Student: The target is AGAP008398-PA, from Anopheles.

Target sequence: MQSLQIVFVVLLAAVSTMEQHEIAKSLAEQCRAELGGELPEDFATKMRLGDLTLDSETAKCTIQCMFAKVGFTLESGAANRDVLIAKLSKGNPTAKAEAFADVCENNEGETACDKAFSLYQCYHKNKSIFD

Starting binder: NELEELLEFAQEAKRKAENGELDDDETFDYLKILFEDFTEAIENIEKNGEEVDEELLEELIKITEFFIKKFRFMF

Backbone model:
């Protein structure tokens, strides 16, 4: 049954999405503890949904801590093009990861946390590249 | 039947999400429930050799993809 094969692919995508959510929760707690700040209980969920109410300094710096641990940003907050392409190519054509990097790699901000937040916002504005 | 009940659940979940009736945690919980129930329904269909309504299955796929796309993220 052709439709059942499509269901299997979609269910694997759901598993991957839920696993990424658990990773985000773990990194967010690790970074919160290192920074000593407070985050809403649903921070990881809001972050993944692109909820822009997450614009506090604690939230921005947590995002930079998480991005740096994954390698998406340098300690300065500047996007790391090579890592962005390498990690986003897992499950996507490399051309789409390159297109995303072309749009978003010049993240601006006064601090490392501001730069990381700019990259985060750029991702959510442009994630349809990966559709 | 099981897939029809799941479709009704999925359609209501999507309606709530589109109308702003779900907070962020509820939205994730619906993805998890859809995944679990869809997996179980498919396993039962394969185990029992049941015939599948392809249009019903396509609609379930679209709704599941709707929730997956909301949670797509960099890592």
């Amino acid at each position: 049954m052709q439709s059942l094969q499509i269901v299997f692919v979609v269910l694997l995508a759901a598993v991957s999405t839920m696993e990424q959510h658990e990773i985000a929760k773990s990194l967010a707690e690790q970074c919160r503890a290192e920074l000593g700040g407070e985050l809403p209980e649903d921070f990881a969920t809001k972050m993944r949904l692109g909820d822009l109410t997450l614009d506090s300094e604690t939230a921005k710096c947590t995002i930079q801590c998480m991005f740096a641990k994954v390698g998406f940003t340098l300690e300065s907050g500047a996007a790391n093009r090579d890592v962005l392409i390498a990690k986003l190519s897992k499950g996507n054509p490399t051309a789409k990861a390159e297109a995303f990097a072309d749009v978003c790699e010049n993240n601006e901000g006064e601090t490392a946390c501001d730069k990381a937040f700019s990259l985060y916002q750029c991702y959510h504005k442009n994630k349809s590249i990966f559709d | 039947n099981e897939l029809e009940e799941l479709l009704e659940f999925a359609q209501e979940a999507k309606r709530k999400a589109e109308n702003g009736e779900l907070d962020d945690d509820e939205t994730f919980d619906y993805l998890k429930i859809l995944f679990e129930d869809f997996t179980e329904a498919i396993e039962n269909i394969e185990k029992n050799g049941e015939e599948v309504d392809e249009e019903l299955l396509e609609e379930l796929i679209k709704i599941t993809e709707f929730f997956i796309k909301k949670f797509r993220f960099m890592f």

All structures and binding outcomes here are computed, not measured.

The first mutant combines Phe38Arg and Glu46Leu. Binder Phe38 packs against target Val7 and Leu11, while Glu46 grazes target Leu4. What happens?

Tutor: It is predicted to bind far more weakly. Leu46 gains target Leu4, Gln5 and Phe8, but Arg38 only brushes Leu11. A charge probably suits that greasy patch poorly.

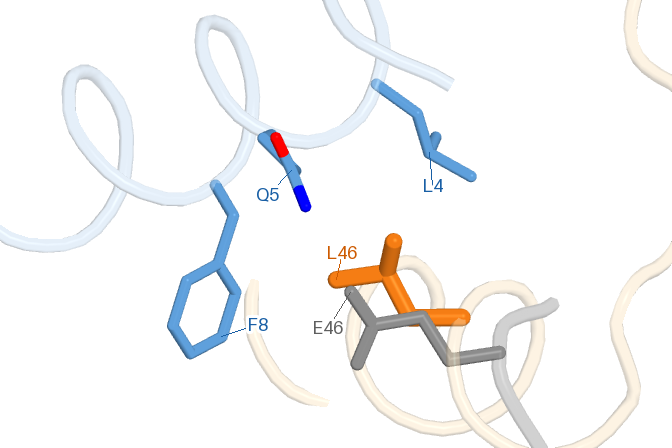
Glu46Leu near target Leu4, Gln5 and Phe8, with the old binder overlaid on the new pose; old side chain gray, new orange, target residues blue. The close-ups each come from a single predicted structure, whose polar contacts are dashed; the text follows the consensus of the predictions, so the two can differ.

Student: What about Arg72Pro with Met74Tyr? Arg72 forms a salt bridge with target Asp131, and Met74 lies against target Phe67, Phe72, Leu119 and Tyr123.

Tutor: This scores below the reference, still the starting binder. Pro72 cannot keep the bridge, and Tyr74 shifts toward target Gln20 and Lys87. Either change could be responsible.

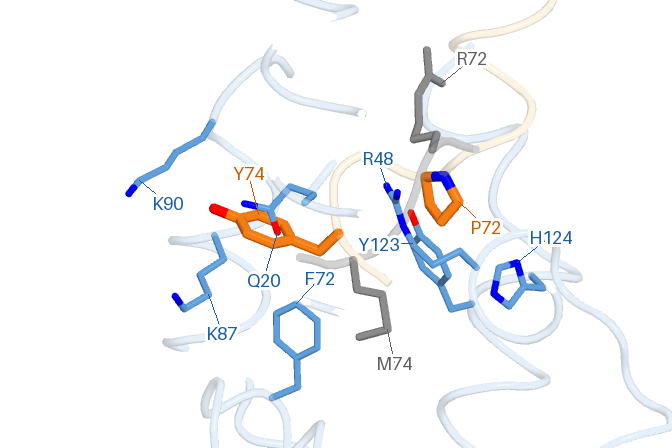
Arg72Pro and Met74Tyr with target Gln20, Arg48, Phe72, Lys87 and Tyr123.

Student: And Lys69Glu with Arg72Lys? Lys69 hardly reaches target Asp131, the partner of Arg72.

Tutor: The pair is computed to be unfavorable. Lys72 makes only glancing contacts, and Glu69 puts a negative charge near Asp131, which likely repels it.

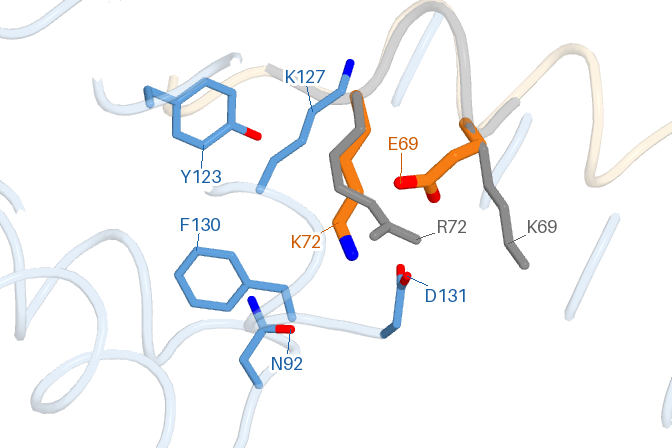
Lys69Glu and Arg72Lys with target Tyr123, Phe130 and Asp131.

Student: Take Phe38His and Phe75Val. Phe38 covers target Val7 and Leu11; Phe75 nestles among target Ala24, Leu27, Met66, Phe67, Val70 and Phe72.

Tutor: By the model, this mutant is much less likely to bind, and no reliable pose emerges. A more polar residue at one hydrophobic site and a smaller one at another may both hurt.

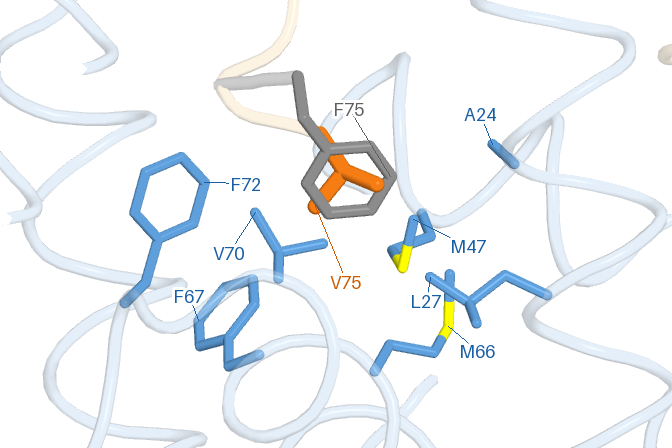
Phe75Val with target Ala24, Leu27, Met66, Phe67, Val70 and Phe72.

Student: Now Phe38Ile, Glu54Asp, Ile61Lys and Phe73Asp. On the target, Phe38 touches Val7 and Leu11, Glu54 hydrogen-bonds to Ser3, Ile61 meets Ile6 and Val7, and Phe73 contacts Met47, Arg48, Tyr120, Tyr123 and His124.

Tutor: Predicted binding is about unchanged, so the reference stays. Ile38 and Asp54 keep their partners, and Lys61 lies along target Ile6 and Val10. Asp73 forms a salt bridge with Arg48, perhaps offsetting the lost aromatic packing.

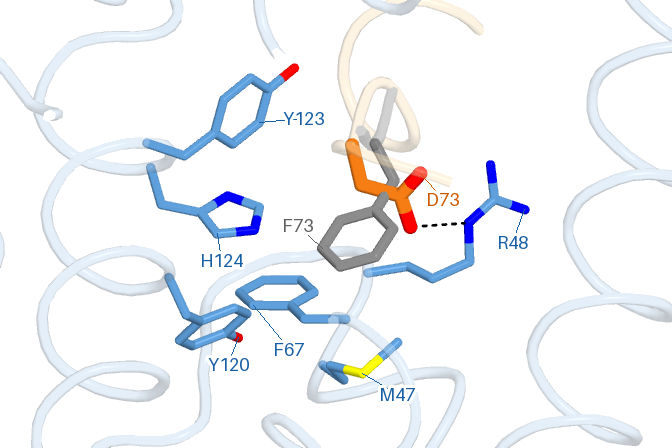
Phe73Asp with target Met47, Arg48, Tyr120, Tyr123 and His124.

Student: How do Phe35Gly and Phe38Tyr fare? Phe35 spans target Leu11, Ala14, Val15 and Met18, next to Phe38 on Val7 and Leu11.

Tutor: They score far below the reference, with no trustworthy placement. Glycine removes a broad contact and tends to destabilize helices, while tyrosine brings a hydroxyl to a nonpolar surface.

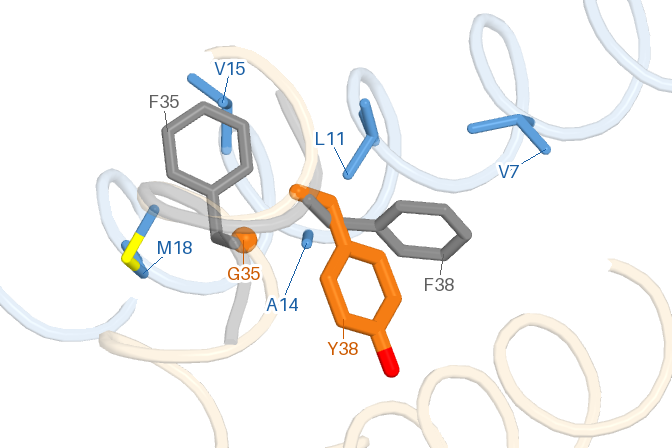
Phe35Gly and Phe38Tyr with target Val7, Leu11, Ala14, Val15 and Met18.

Student: Consider Phe28Lys with Glu54Met. Phe28 rests on target Met18 and His21, and Glu54 bonds to target Ser3.

Tutor: Affinity is expected to fall sharply, and the model cannot settle on a complex. Losing the ring at 28 is a plausible cause, though Met54 also gives up a side-chain hydrogen bond.

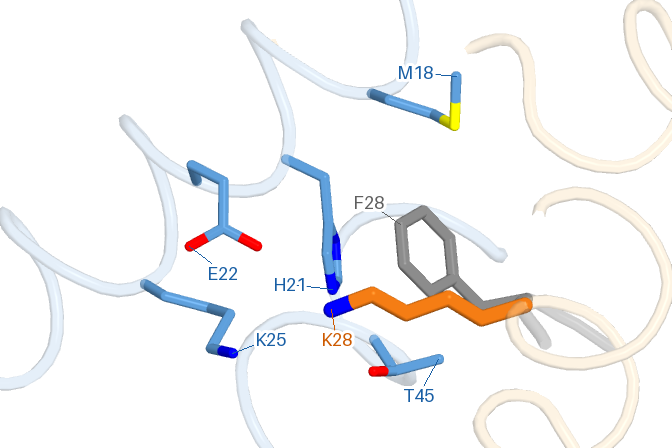
Phe28Lys, overlaid on the earlier pose, near target Met18, His21 and Glu22.

Student: What of Asp24Ser and Met74His? Asp24 pairs with target Lys46 but sits near target Asp42 and Asp51. Met74 packs on target Phe67, Phe72, Leu119 and Tyr123.

Tutor: This mutant is predicted to bind far more tightly and becomes the reference. Ser24 hydrogen-bonds to Asp42 and still touches target Thr45 and Lys46, while His74 packs only against target Gln20. Relieving charge repulsion is my likeliest explanation, but neither mutation is tested alone.

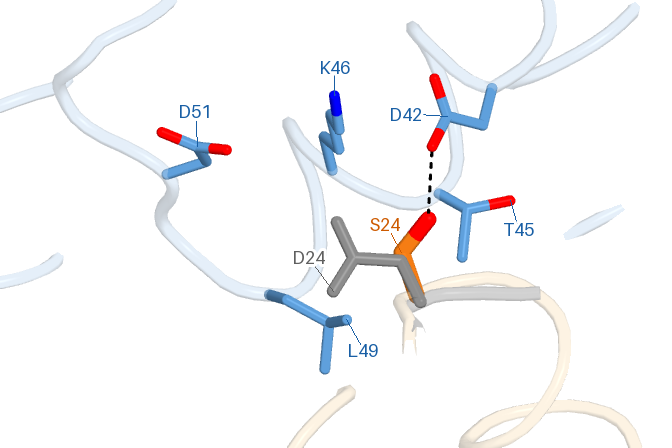
Asp24Ser with target Asp42, Thr45, Lys46 and Asp51.

Student: Next come Lys70Gln and Phe71Leu. Lys70 skims target Arg48, Leu49 and Lys127; Phe71 packs against target Thr17, Arg48 and Leu49.

Tutor: The computed effect is strongly unfavorable. Gln70 barely reaches Leu49, and Leu71 keeps only a backbone hydrogen bond to Arg48. The ring may fit this site better.

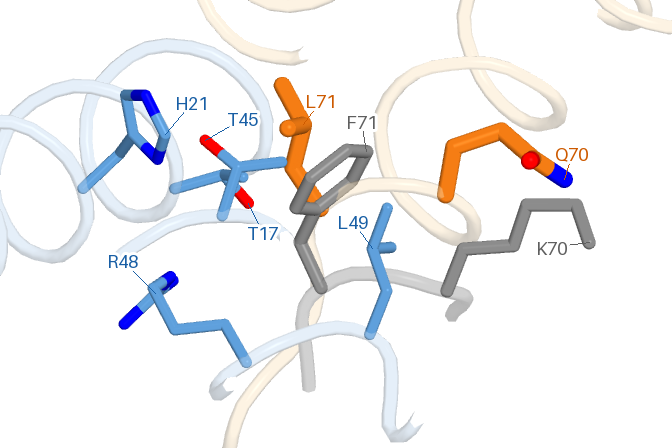
Lys70Gln and Phe71Leu with target Thr17, Arg48 and Leu49.

Student: And Phe28Trp with Leu57Lys? Phe28 contacts target Met18 and His21, and Leu57 contacts target Ser3 and Val7.

Tutor: That mutant scores well below the reference. Both residues keep those partners, and Lys57 adds a bond to the Ser3 backbone, so their contacts explain little. Tryptophan's bulk or a charge beside Val7 could be costly.

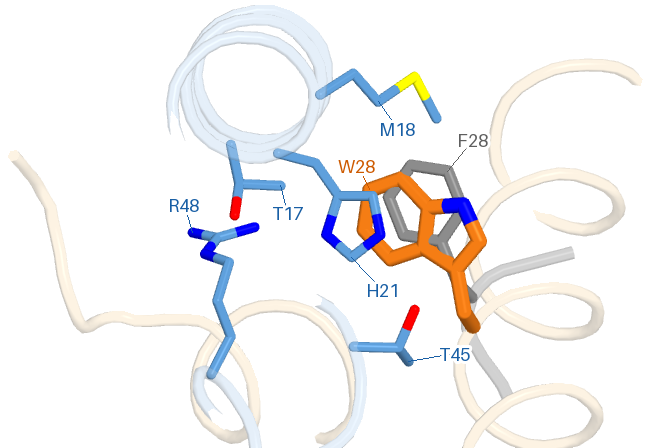
Phe28Trp with target Thr17, Met18 and His21.

Student: What about Phe73Met and His74Pro? Phe73 now packs on target Phe67, Phe72 and Tyr123, and His74 on target Gln20.

Tutor: Together they are expected to enhance affinity, and both carry forward. Met73 reaches target Phe67, Tyr120, Tyr123 and His124, with backbone bonds to Arg48 and Tyr123. Pro74 meets target Phe72, Leu88 and Tyr123. A flexible side chain beside a rigid proline may seat the binder's tail better.

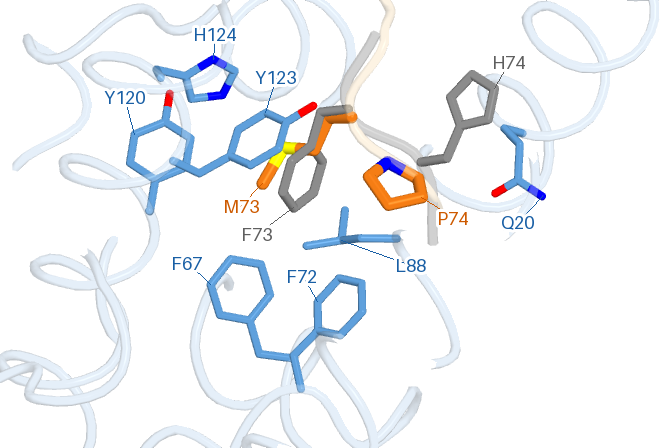
Phe73Met and His74Pro with target Phe67, Phe72, Leu88, Tyr120 and Tyr123.

Student: Take Phe35Val, Glu54Tyr, Ile61Leu and Glu65Ile. Along the target's first helix, Phe35 covers Leu11, Ala14, Val15 and Met18, Glu54 bonds to Ser3, Ile61 touches Ile6 and Val7, and Glu65 touches Val10.

Tutor: Predicted binding is weaker. Leu61 and Ile65 both meet Val10, but Tyr54 loses the hydrogen bond and Val35 keeps only Ala14 and Met18. Thinner coverage of the helix may be the reason.

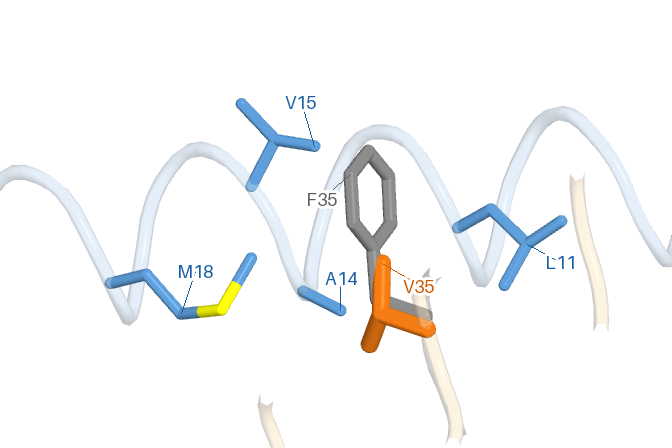
Phe35Val with target Leu11, Ala14, Val15 and Met18.

Student: How about Ser24Asn and Thr64Trp? Ser24 bonds to target Asp42, and Thr64 sits against target Val10.

Tutor: The model finds binding much less likely and gives no dependable pose. Tryptophan may crowd the helices apart, or asparagine may fit poorly where serine sits.

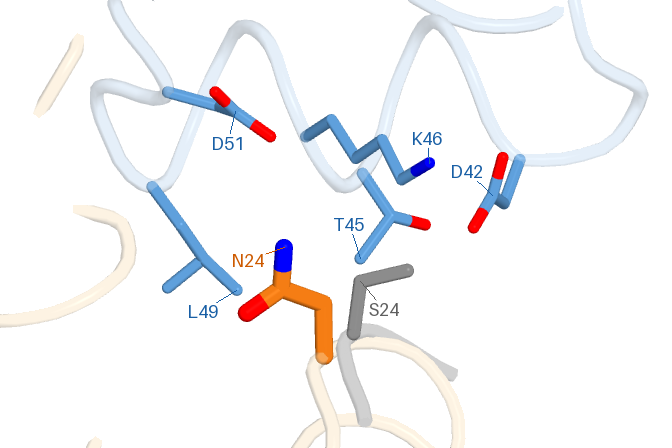
Ser24Asn with target Asp42, Thr45 and Lys46.

Student: Now Asp25Thr and Phe75His. Asp25 bonds to target Thr45 near Asp42, and Phe75 fills the target pocket of Ala24, Met47, Met66, Phe67, Val70 and Phe72.

Tutor: They are expected to reduce affinity greatly. Thr25 loses its bond, and His75 leaves the pocket for target Lys90. Histidine is probably too polar for that cavity.

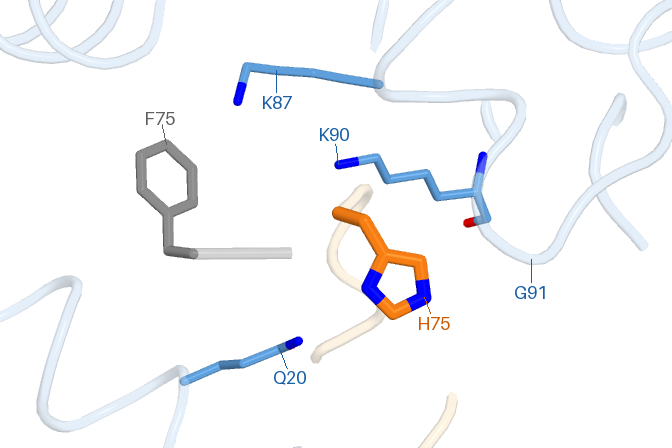
Phe75His near target Gln20, Lys87 and Lys90, with the old binder overlaid on the new pose.

Student: What do Phe35Leu and Ile68Phe do? Phe35 stretches from target Leu11 to Met18, and Ile68 lies over target Ala13 and Ala14.

Tutor: The mutant scores far below the reference. Leu35 loses Met18, while Phe68 adds target Thr17. These modest shifts hardly explain the drop, though every replacement of Phe35 comes with one.

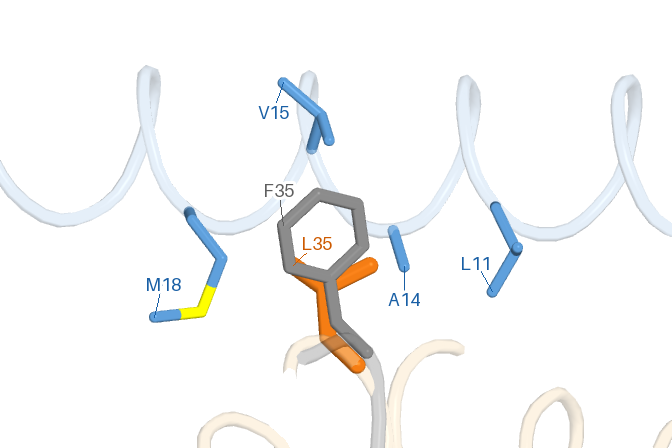
Phe35Leu with target Leu11, Ala14, Val15 and Met18.

Student: And Leu57Lys with Phe71Leu? Leu57 touches target Ser3 and Val7; Phe71 now touches target Thr17, His21, Arg48 and Leu49.

Tutor: It is predicted to bind much more weakly. Lys57 again bonds to the Ser3 backbone, and Leu71 stops packing on His21 and Arg48. Both mutations appear in earlier low-scoring mutants, so either could contribute.

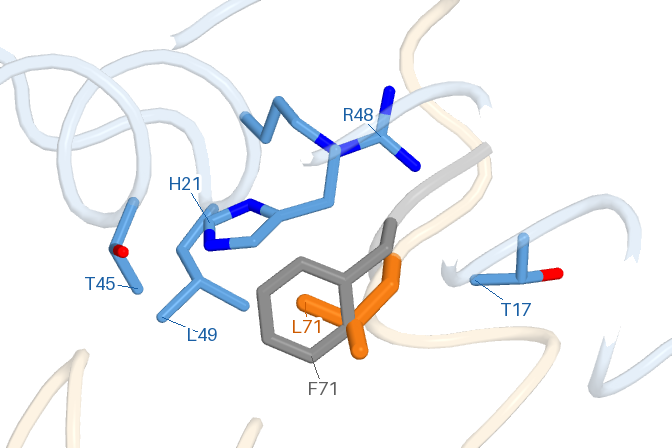
Phe71Leu with target Thr17, His21, Arg48 and Leu49.

Student: Consider Phe28Tyr, Glu46Leu, Glu65Gln and Phe75Ile. Phe28 rests on target Met18 and His21, Glu46 has no steady partner, Glu65 touches target Val10, and Phe75 occupies the pocket by target Phe67.

Tutor: This set scores above the reference and replaces it. Tyr28 keeps its packing and adds hydrogen bonds to target Glu22 and the Met18 backbone. Ile75 stays in the pocket, with a backbone bond to target Arg48. Gln65 keeps Val10, and Leu46 grazes target Leu4. The added bonds plausibly help, though no mutation is isolated. Leu46's presence also points to Arg38 as the first mutant's problem.

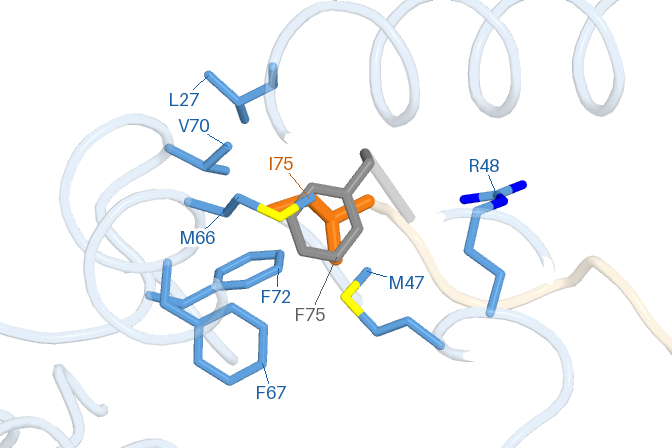
Phe75Ile with target Leu27, Arg48, Met66, Phe67, Val70 and Phe72.

Student: What about Lys70Phe and Phe71Met? Both original residues pack on target Leu49, and Phe71 also on His21.

Tutor: The pair is computed to be highly unfavorable. Those contacts persist and Met71 adds target Thr17, so local packing offers no clear reason. Elsewhere, binder Ser24 loses its bond to target Asp42.

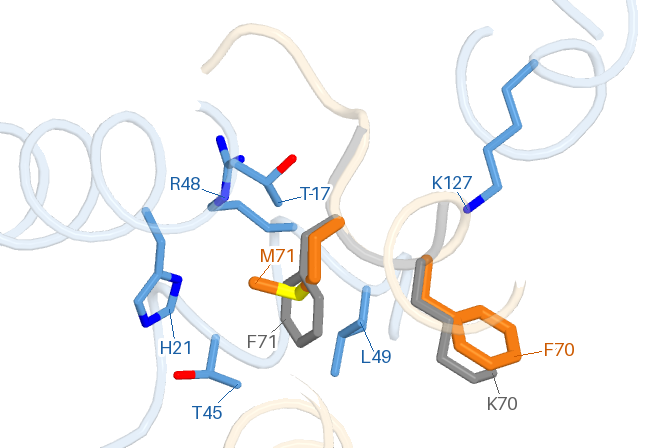
Lys70Phe and Phe71Met with target Thr17, His21, Arg48 and Leu49.

Student: Which design comes out best overall?

Tutor: The one carrying Asp24Ser, Phe28Tyr, Glu46Leu, Glu65Gln, Phe73Met, Met74Pro and Phe75Ile. It is predicted to bind far more tightly than the starting binder, with a confidently modelled interface.

Final binder: NELEELLEFAQEAKRKAENGELDSDETYDYLKILFEDFTEAIENILKNGEEVDEELLEELIKITQFFIKKFRMPI

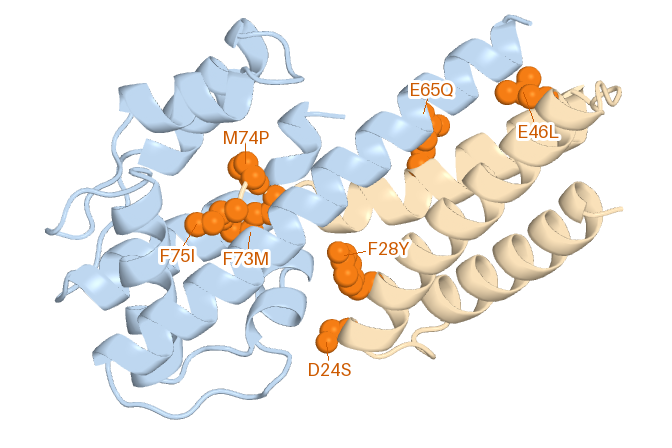
The final complex, target pale blue and binder pale orange, with side chains that differ from the start as orange spheres.

Student: What does this target want from a binder?

Tutor: The predictions favor hydrophobic cover along the target's first helix, from binder Phe35, Phe38, Leu57 and Ile68, with isoleucine apparently tolerated at 38. They favor tyrosine at 28, which both packs and hydrogen-bonds, and a small neutral serine at 24 beside target Asp42. Near the binder's end, they favor Phe71 against target Leu49, Arg72 paired with target Asp131, and a nonpolar Met73, Pro74 and Ile75 tail reaching the pocket around target Phe67 and Phe72.

They disfavor shrinking 35, replacing Phe71, polar groups at 38, 57 or 75, great bulk at 64, and acidic residues facing target Asp42 or Asp131. Because mutations always come in groups, each single-position preference remains an inference.